The target is a UBA domain-containing protein from Endopterygota: MAATSSSVPKISNNVNATITNTQNILPSDKFSEADIREITALGFSREQVIFELRRFNGDKTQATAALFAKSLTF

The starting antibody Fv, numbered sequentially along each chain: VH: EVKLEESGAELVRPGASVTLSCAASGYTYPVNIIHWVKQPPVGGLEWIGTLDIDDGERAYNQNFKGRATLTADKSSSTAYMELRSLTSEDSAVYYCTRPSLKREGLRFYLENQYWGQGTSVTVSS VL: DIQMTQSPSSLSASLGGKVTITCQSSQDISDKLGWYQHKPGKGPRLLIHYASNLLPDIPSRFSGSGSGRDYSFSISNLEPEDTATYYCLQHYRSPPTFGAGTKLELK

All structures and changes in binding described here come from computation, not measurement.

## Design 1: heavy-chain R103F

Heavy-chain R103F ranked worse than the starting design, which remained the reference. The arginine, in CDR-H3, had rested against target T61. Phenylalanine is rigid and cannot hydrogen bond, which may suit a threonine neighbor poorly, but the variant could not be placed reliably on the target.

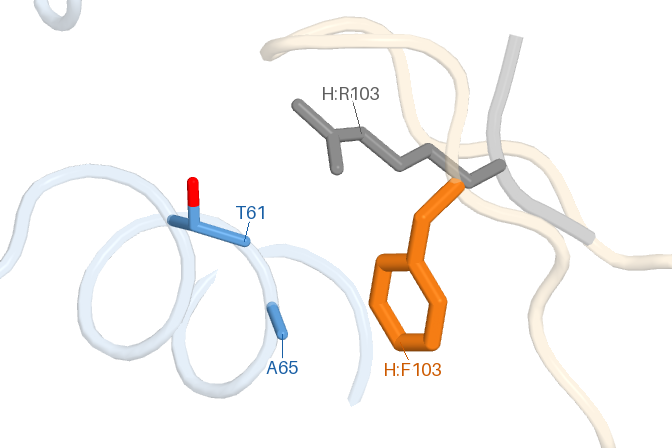
Heavy-chain R103F near target T61 and A65, with the old side chain gray, the new one orange and target residues blue. Throughout, dashed lines are the polar contacts of just the one model drawn; the text counts only contacts that most of the models share.

## Design 2: heavy-chain P99S + L101S + R107N

Heavy-chain P99S + L101S + R107N was predicted to weaken binding greatly. In CDR-H3, P99 had grazed target T73, L101 had covered target F68 and A69, and R107 had lain against target L42 and F68. Small polar replacements probably offered too little to this greasy surface, although no dependable binding mode emerged and the substitutions cannot be judged separately.

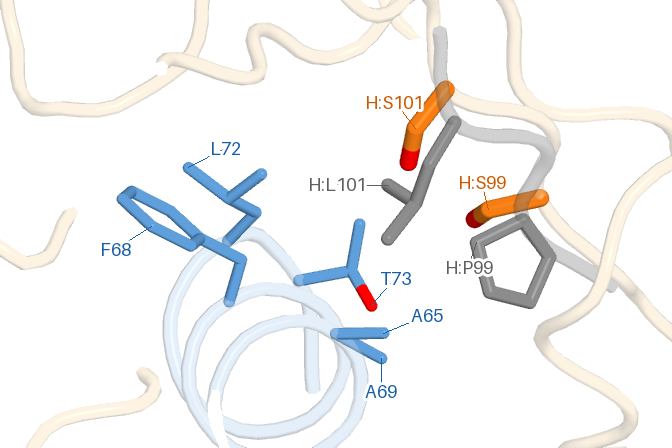
Heavy-chain L101S and P99S near target F68, A69 and T73, with the variant overlaid on the earlier pose.

## Design 3: heavy-chain P99L

Heavy-chain P99L gave a predicted gain and became the reference. Where proline had only brushed target T73, leucine settled against both T73 and A69. Its longer hydrocarbon side chain probably filled space that the compact proline ring could not reach.

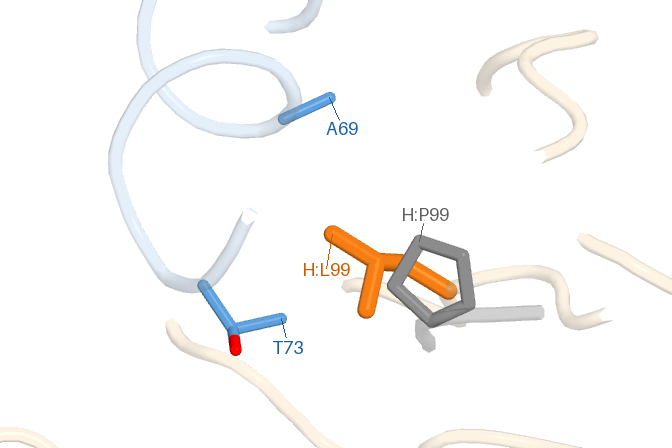
Heavy-chain P99L beside target A69 and T73.

## Design 4: heavy-chain P30S + E57F + R103L

Heavy-chain P30S + E57F + R103L ranked far worse than the reference. P30 in CDR-H1 had contacted target A65, E57 in CDR-H2 had sat at the edge of target K70, and R103 had hydrogen bonded to target T61. The substitutions removed a rigid ring and two charges, but without a trustworthy model of the complex, the cause stayed unclear.

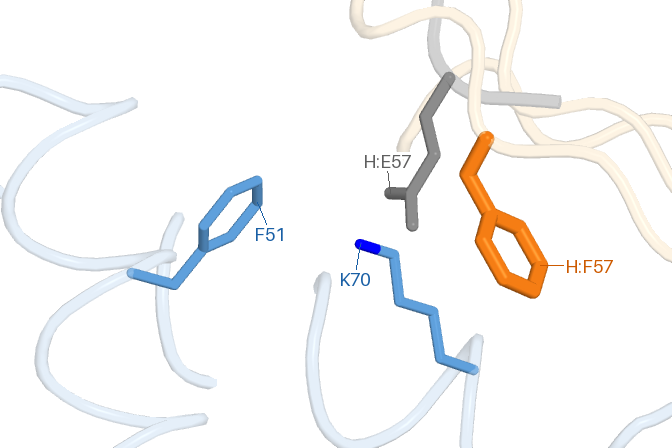
Heavy-chain E57F near target F51 and K70.

## Design 5: heavy-chain Q113E

Predicted affinity increased with heavy-chain Q113E, making this the new reference. Both side chains at this CDR-H3 position only skimmed target T73 and F74, so direct contacts do not explain the gain. Elsewhere, heavy-chain E57 and L110 picked up target F51 and T73, respectively, while heavy-chain D52 lost a salt bridge to target K70 and heavy-chain R103 left target T61.

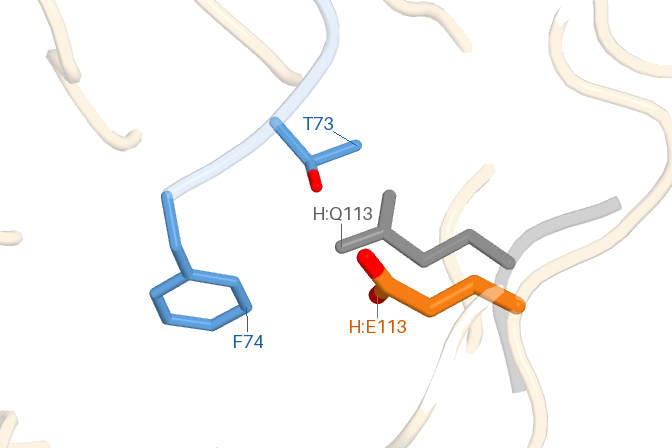
Heavy-chain Q113E beside target T73 and F74.

## Design 6: heavy-chain E104D

Heavy-chain E104D left predicted binding about the same and was not kept. Neither acid held a consistent contact with the target, so shortening this CDR-H3 side chain probably mattered little. Heavy-chain R103 regained its hydrogen bond to target T61, without evident benefit.

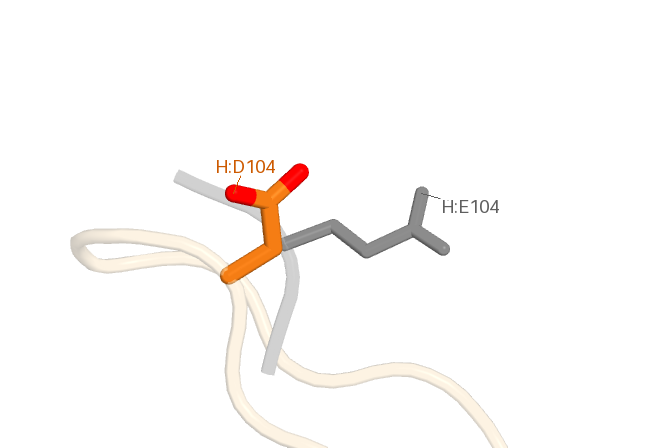
Heavy-chain E104D, with no target residue close enough to draw.

## Design 7: heavy-chain H35Y + L106D + F108L

Heavy-chain H35Y + L106D + F108L brought a large predicted loss. H35 in CDR-H1 had pressed against target F74, while in CDR-H3, L106 had met target L42 and F108 had spanned target T64, A65 and F68. Crowding F74, putting a charge beside L42 or removing an aromatic ring could each be costly. The variant's placement was too uncertain to say which mattered.

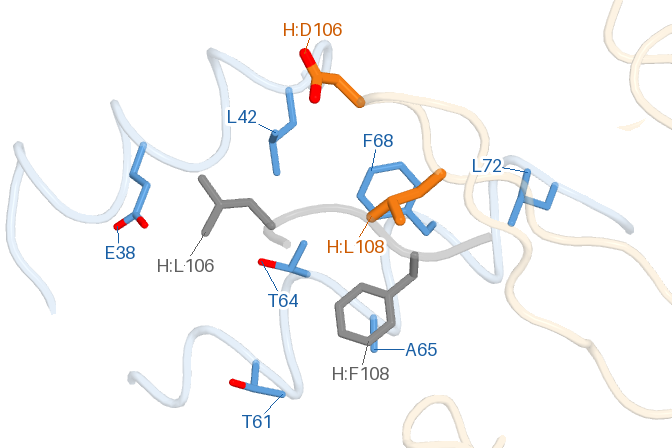
Heavy-chain F108L and L106D near target L42, T64, A65 and F68, with the variant overlaid on the earlier pose.

## Design 8: heavy-chain N112K

With heavy-chain N112K, the ranking was essentially unchanged, and the reference stayed. Neither asparagine nor lysine engaged the target consistently from this CDR-H3 position, which may explain why the added charge was tolerated. Other contacts traded off: heavy-chain D52 recovered its salt bridge to target K70, while heavy-chain L110 lost target T73.

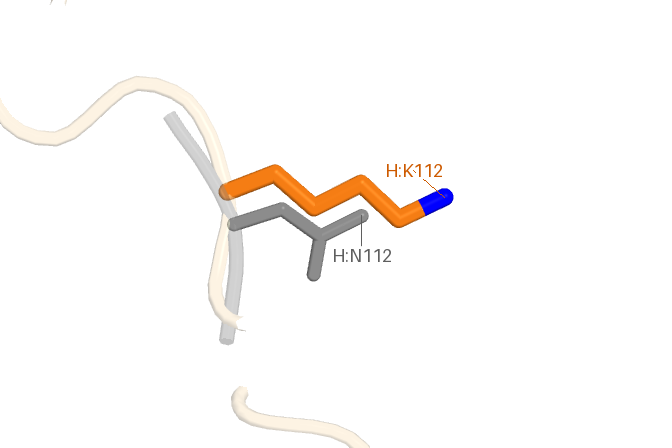
Heavy-chain N112K, with no target residue within drawing range.

## Design 9: light-chain K32R

Light-chain K32R made no appreciable difference to predicted affinity and was set aside. The CDR-L1 lysine had grazed target S71, and the arginine grazed target T4 instead. The substitution preserved the positive charge and merely exchanged one marginal contact for another.

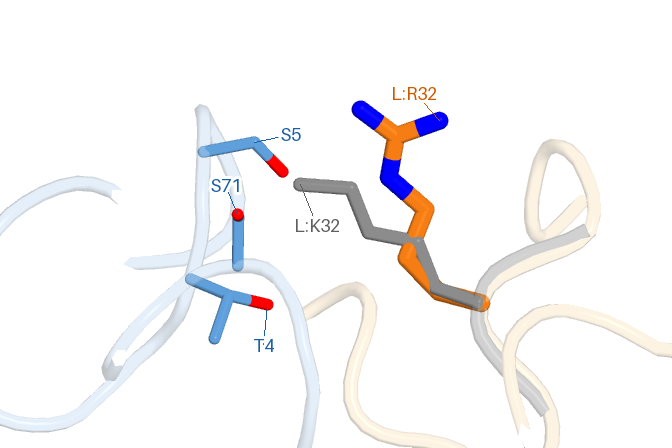
Light-chain K32R near target T4, S5 and S71, with the old binder overlaid on the new pose.

## Design 10: heavy-chain D55S + Y109K + light-chain K32R

Heavy-chain D55S + Y109K + light-chain K32R was predicted to improve binding, and all three substitutions entered the reference. In CDR-H2, D55 had formed a salt bridge with target R55. The smaller, neutral serine lay against target F56 instead, and the backbone of heavy-chain G56 gained a hydrogen bond to target R55. Heavy-chain position 109 still only brushed target L72, as light-chain position 32 did target S71.

Since light-chain K32R alone had been neutral, the gain probably involved the heavy-chain substitutions. A closer CDR-H2 fit is plausible, but D55S was never tested alone.

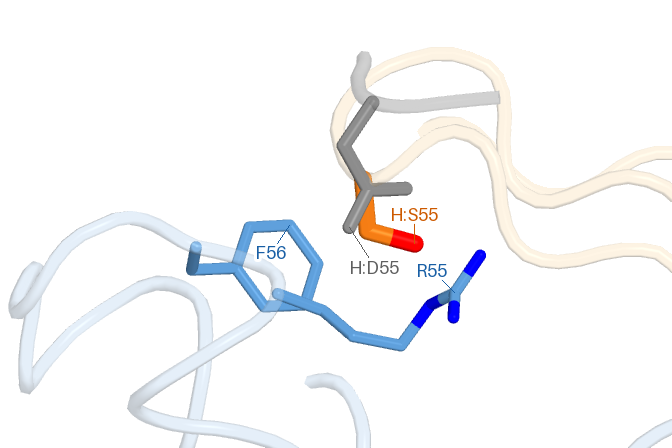
Heavy-chain D55S near target R55 and F56, with the old binder overlaid on the new pose.

## Design 11: heavy-chain R58T + light-chain H91G + S94R

Heavy-chain R58T + light-chain H91G + S94R was predicted to impair binding. Light-chain H91 in CDR-L3 had nestled against target L72, T73 and F74 and hydrogen bonded to the backbones of target M1 and L72. Glycine offered only a backbone hydrogen bond to target S71. Light-chain R94 put a positive charge near target K70, where serine had skimmed target M1 and A3, and heavy-chain position 58 lost its faint contacts.

The binder moved, and heavy-chain H35, V37 and W47 lost target F74. A disrupted pocket and charge repulsion may both have contributed.

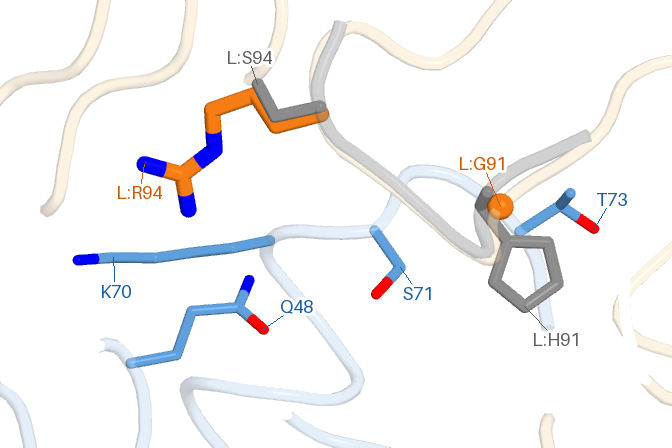
Light-chain H91G and S94R near target K70, S71 and T73, with the old binder overlaid on the new pose.

## Design 12: light-chain L89Y

Predicted affinity decreased sharply with light-chain L89Y. Tyrosine touched target F74 from CDR-L3, as leucine had, but the binder shifted. Light-chain H91 lost F74, and heavy-chain S55 and G56 lost their contacts with target F56 and R55. The larger, more polar side chain probably fitted poorly in an already snug pocket.

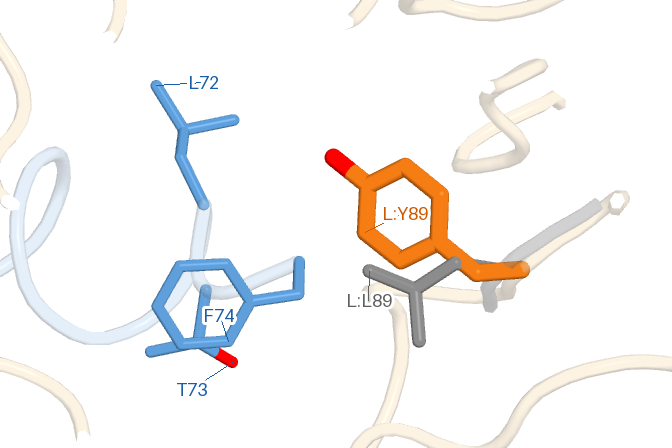
Light-chain L89Y near target L72, T73 and F74, with the old binder overlaid on the new pose.

## Design 13: heavy-chain G56D + E57N + light-chain S94Y

Heavy-chain G56D + E57N + light-chain S94Y ranked below the reference. Heavy-chain D56 lacked glycine's backbone hydrogen bond to target R55. Heavy-chain E57, despite lying near the like-charged target E52, had contacted target F51 and R55 and formed a salt bridge with target K70, which asparagine only grazed. Light-chain Y94 reached target S6, and the binder's position changed. The CDR-H2 losses offer a likely explanation, though no substitution was isolated.

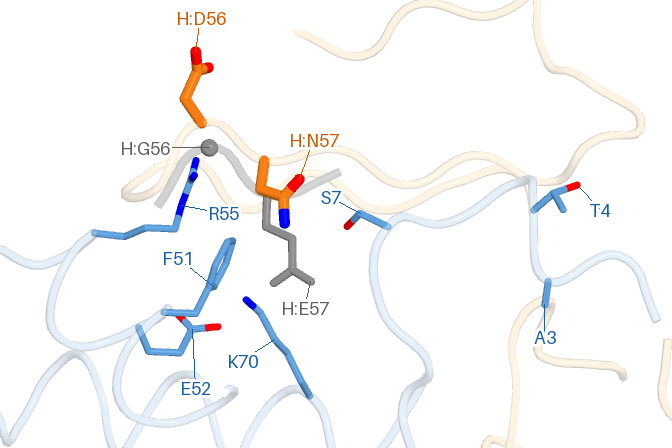
Heavy-chain E57N and G56D near target F51, E52, R55 and K70.

## Design 14: heavy-chain L106K

Heavy-chain L106K produced a large predicted loss. Leucine had leaned on target L42, whereas lysine made a backbone hydrogen bond to target T61, and neighboring heavy-chain R107 also lost L42. Together with the aspartate in Design 7, this suggests that either charge is a poor replacement for a leucine-to-leucine contact.

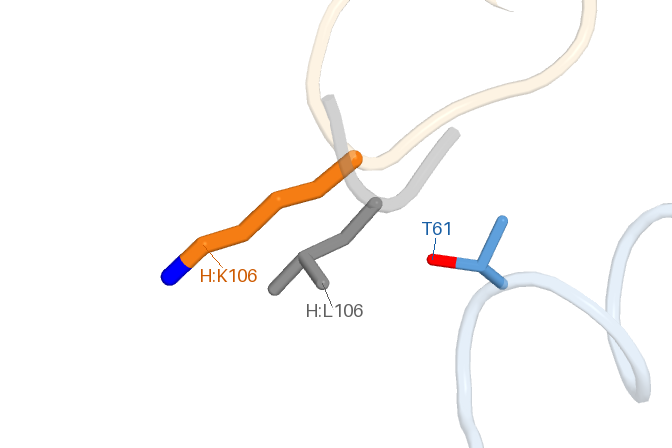
Heavy-chain L106K near target T61, with the old binder overlaid on the new pose.

## Design 15: heavy-chain L110S

Heavy-chain L110S was predicted to weaken binding substantially. The CDR-H3 leucine had sat firmly against target L72, which serine scarcely reached. Heavy-chain L99 picked up L72, but apparently could not make up for the missing hydrophobic bulk.

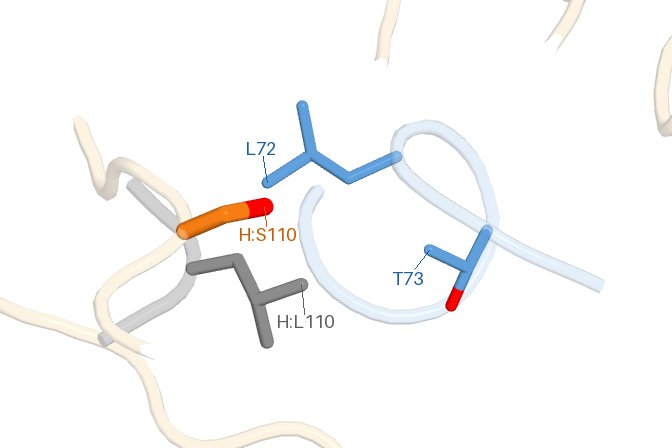
Heavy-chain L110S beside target L72 and T73.

## Design 16: heavy-chain L110T

Heavy-chain L110T ranked far worse than the reference. Threonine replaced leucine's close contact with target L72 with only a light touch on L72 and T73. The binder shifted, and CDR-H2 lost contacts with target R55 and F56. Like serine, threonine was probably too short and polar for this spot.

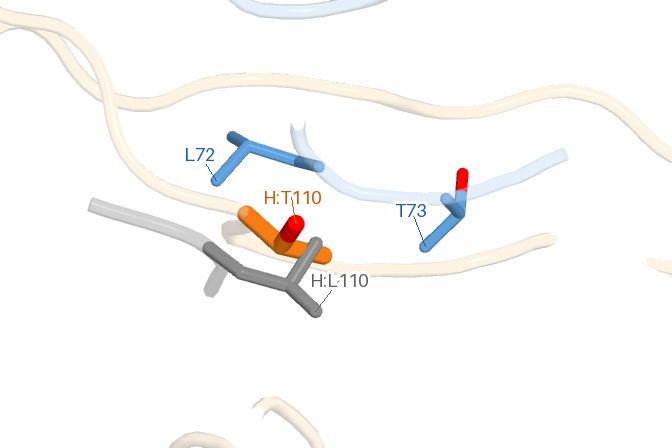
Heavy-chain L110T beside target L72 and T73.

## What the predictions favor

Design 10 was the best overall. Carrying heavy-chain D55S + P99L + Y109K + Q113E + light-chain K32R, it ranked far better than the start and had a confidently modelled interface.

Its sequence: VH: EVKLEESGAELVRPGASVTLSCAASGYTYPVNIIHWVKQPPVGGLEWIGTLDIDSGERAYNQNFKGRATLTADKSSSTAYMELRSLTSEDSAVYYCTRLSLKREGLRFKLENEYWGQGTSVTVSS VL: DIQMTQSPSSLSASLGGKVTITCQSSQDISDRLGWYQHKPGKGPRLLIHYASNLLPDIPSRFSGSGSGRDYSFSISNLEPEDTATYYCLQHYRSPPTFGAGTKLELK

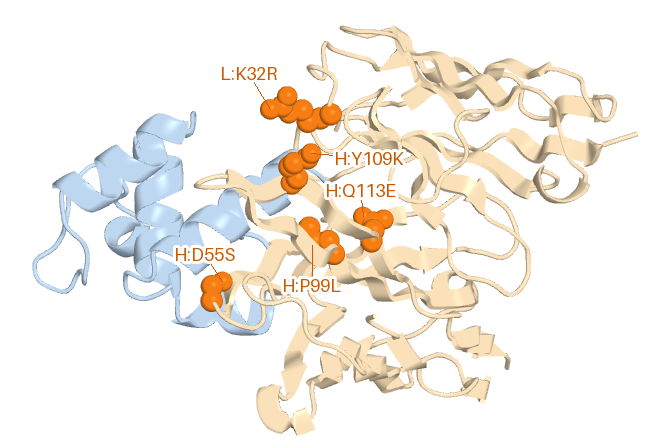
The whole final complex, with the target pale blue, the binder pale orange and side chains differing from the start as orange spheres.

The predictions favor a snug, largely nonpolar pocket for the target's terminal F74, lined by heavy-chain H35, V37, W47, T97 and W115 and light-chain L89, H91, P96 and F98. They also favor hydrophobic coverage of the target's helices by heavy-chain CDR-H3: L99 on A69, L101 on A65, L106 on L42, F108 on T64, A65 and F68, and L110 on L72. The long side chain of heavy-chain R107 adds contact with target L42 and F68.

In CDR-H2, the favored arrangement has small heavy-chain S55 and G56 beside target F56 and R55, and acidic heavy-chain E57 facing target K70, though these positions were only changed in combinations. Heavy-chain positions 104 and 112 appear more tolerant. The predictions argue against aromatic residues at light-chain 89 or heavy-chain 103, charge at heavy-chain 106, and short polar side chains at heavy-chain 110.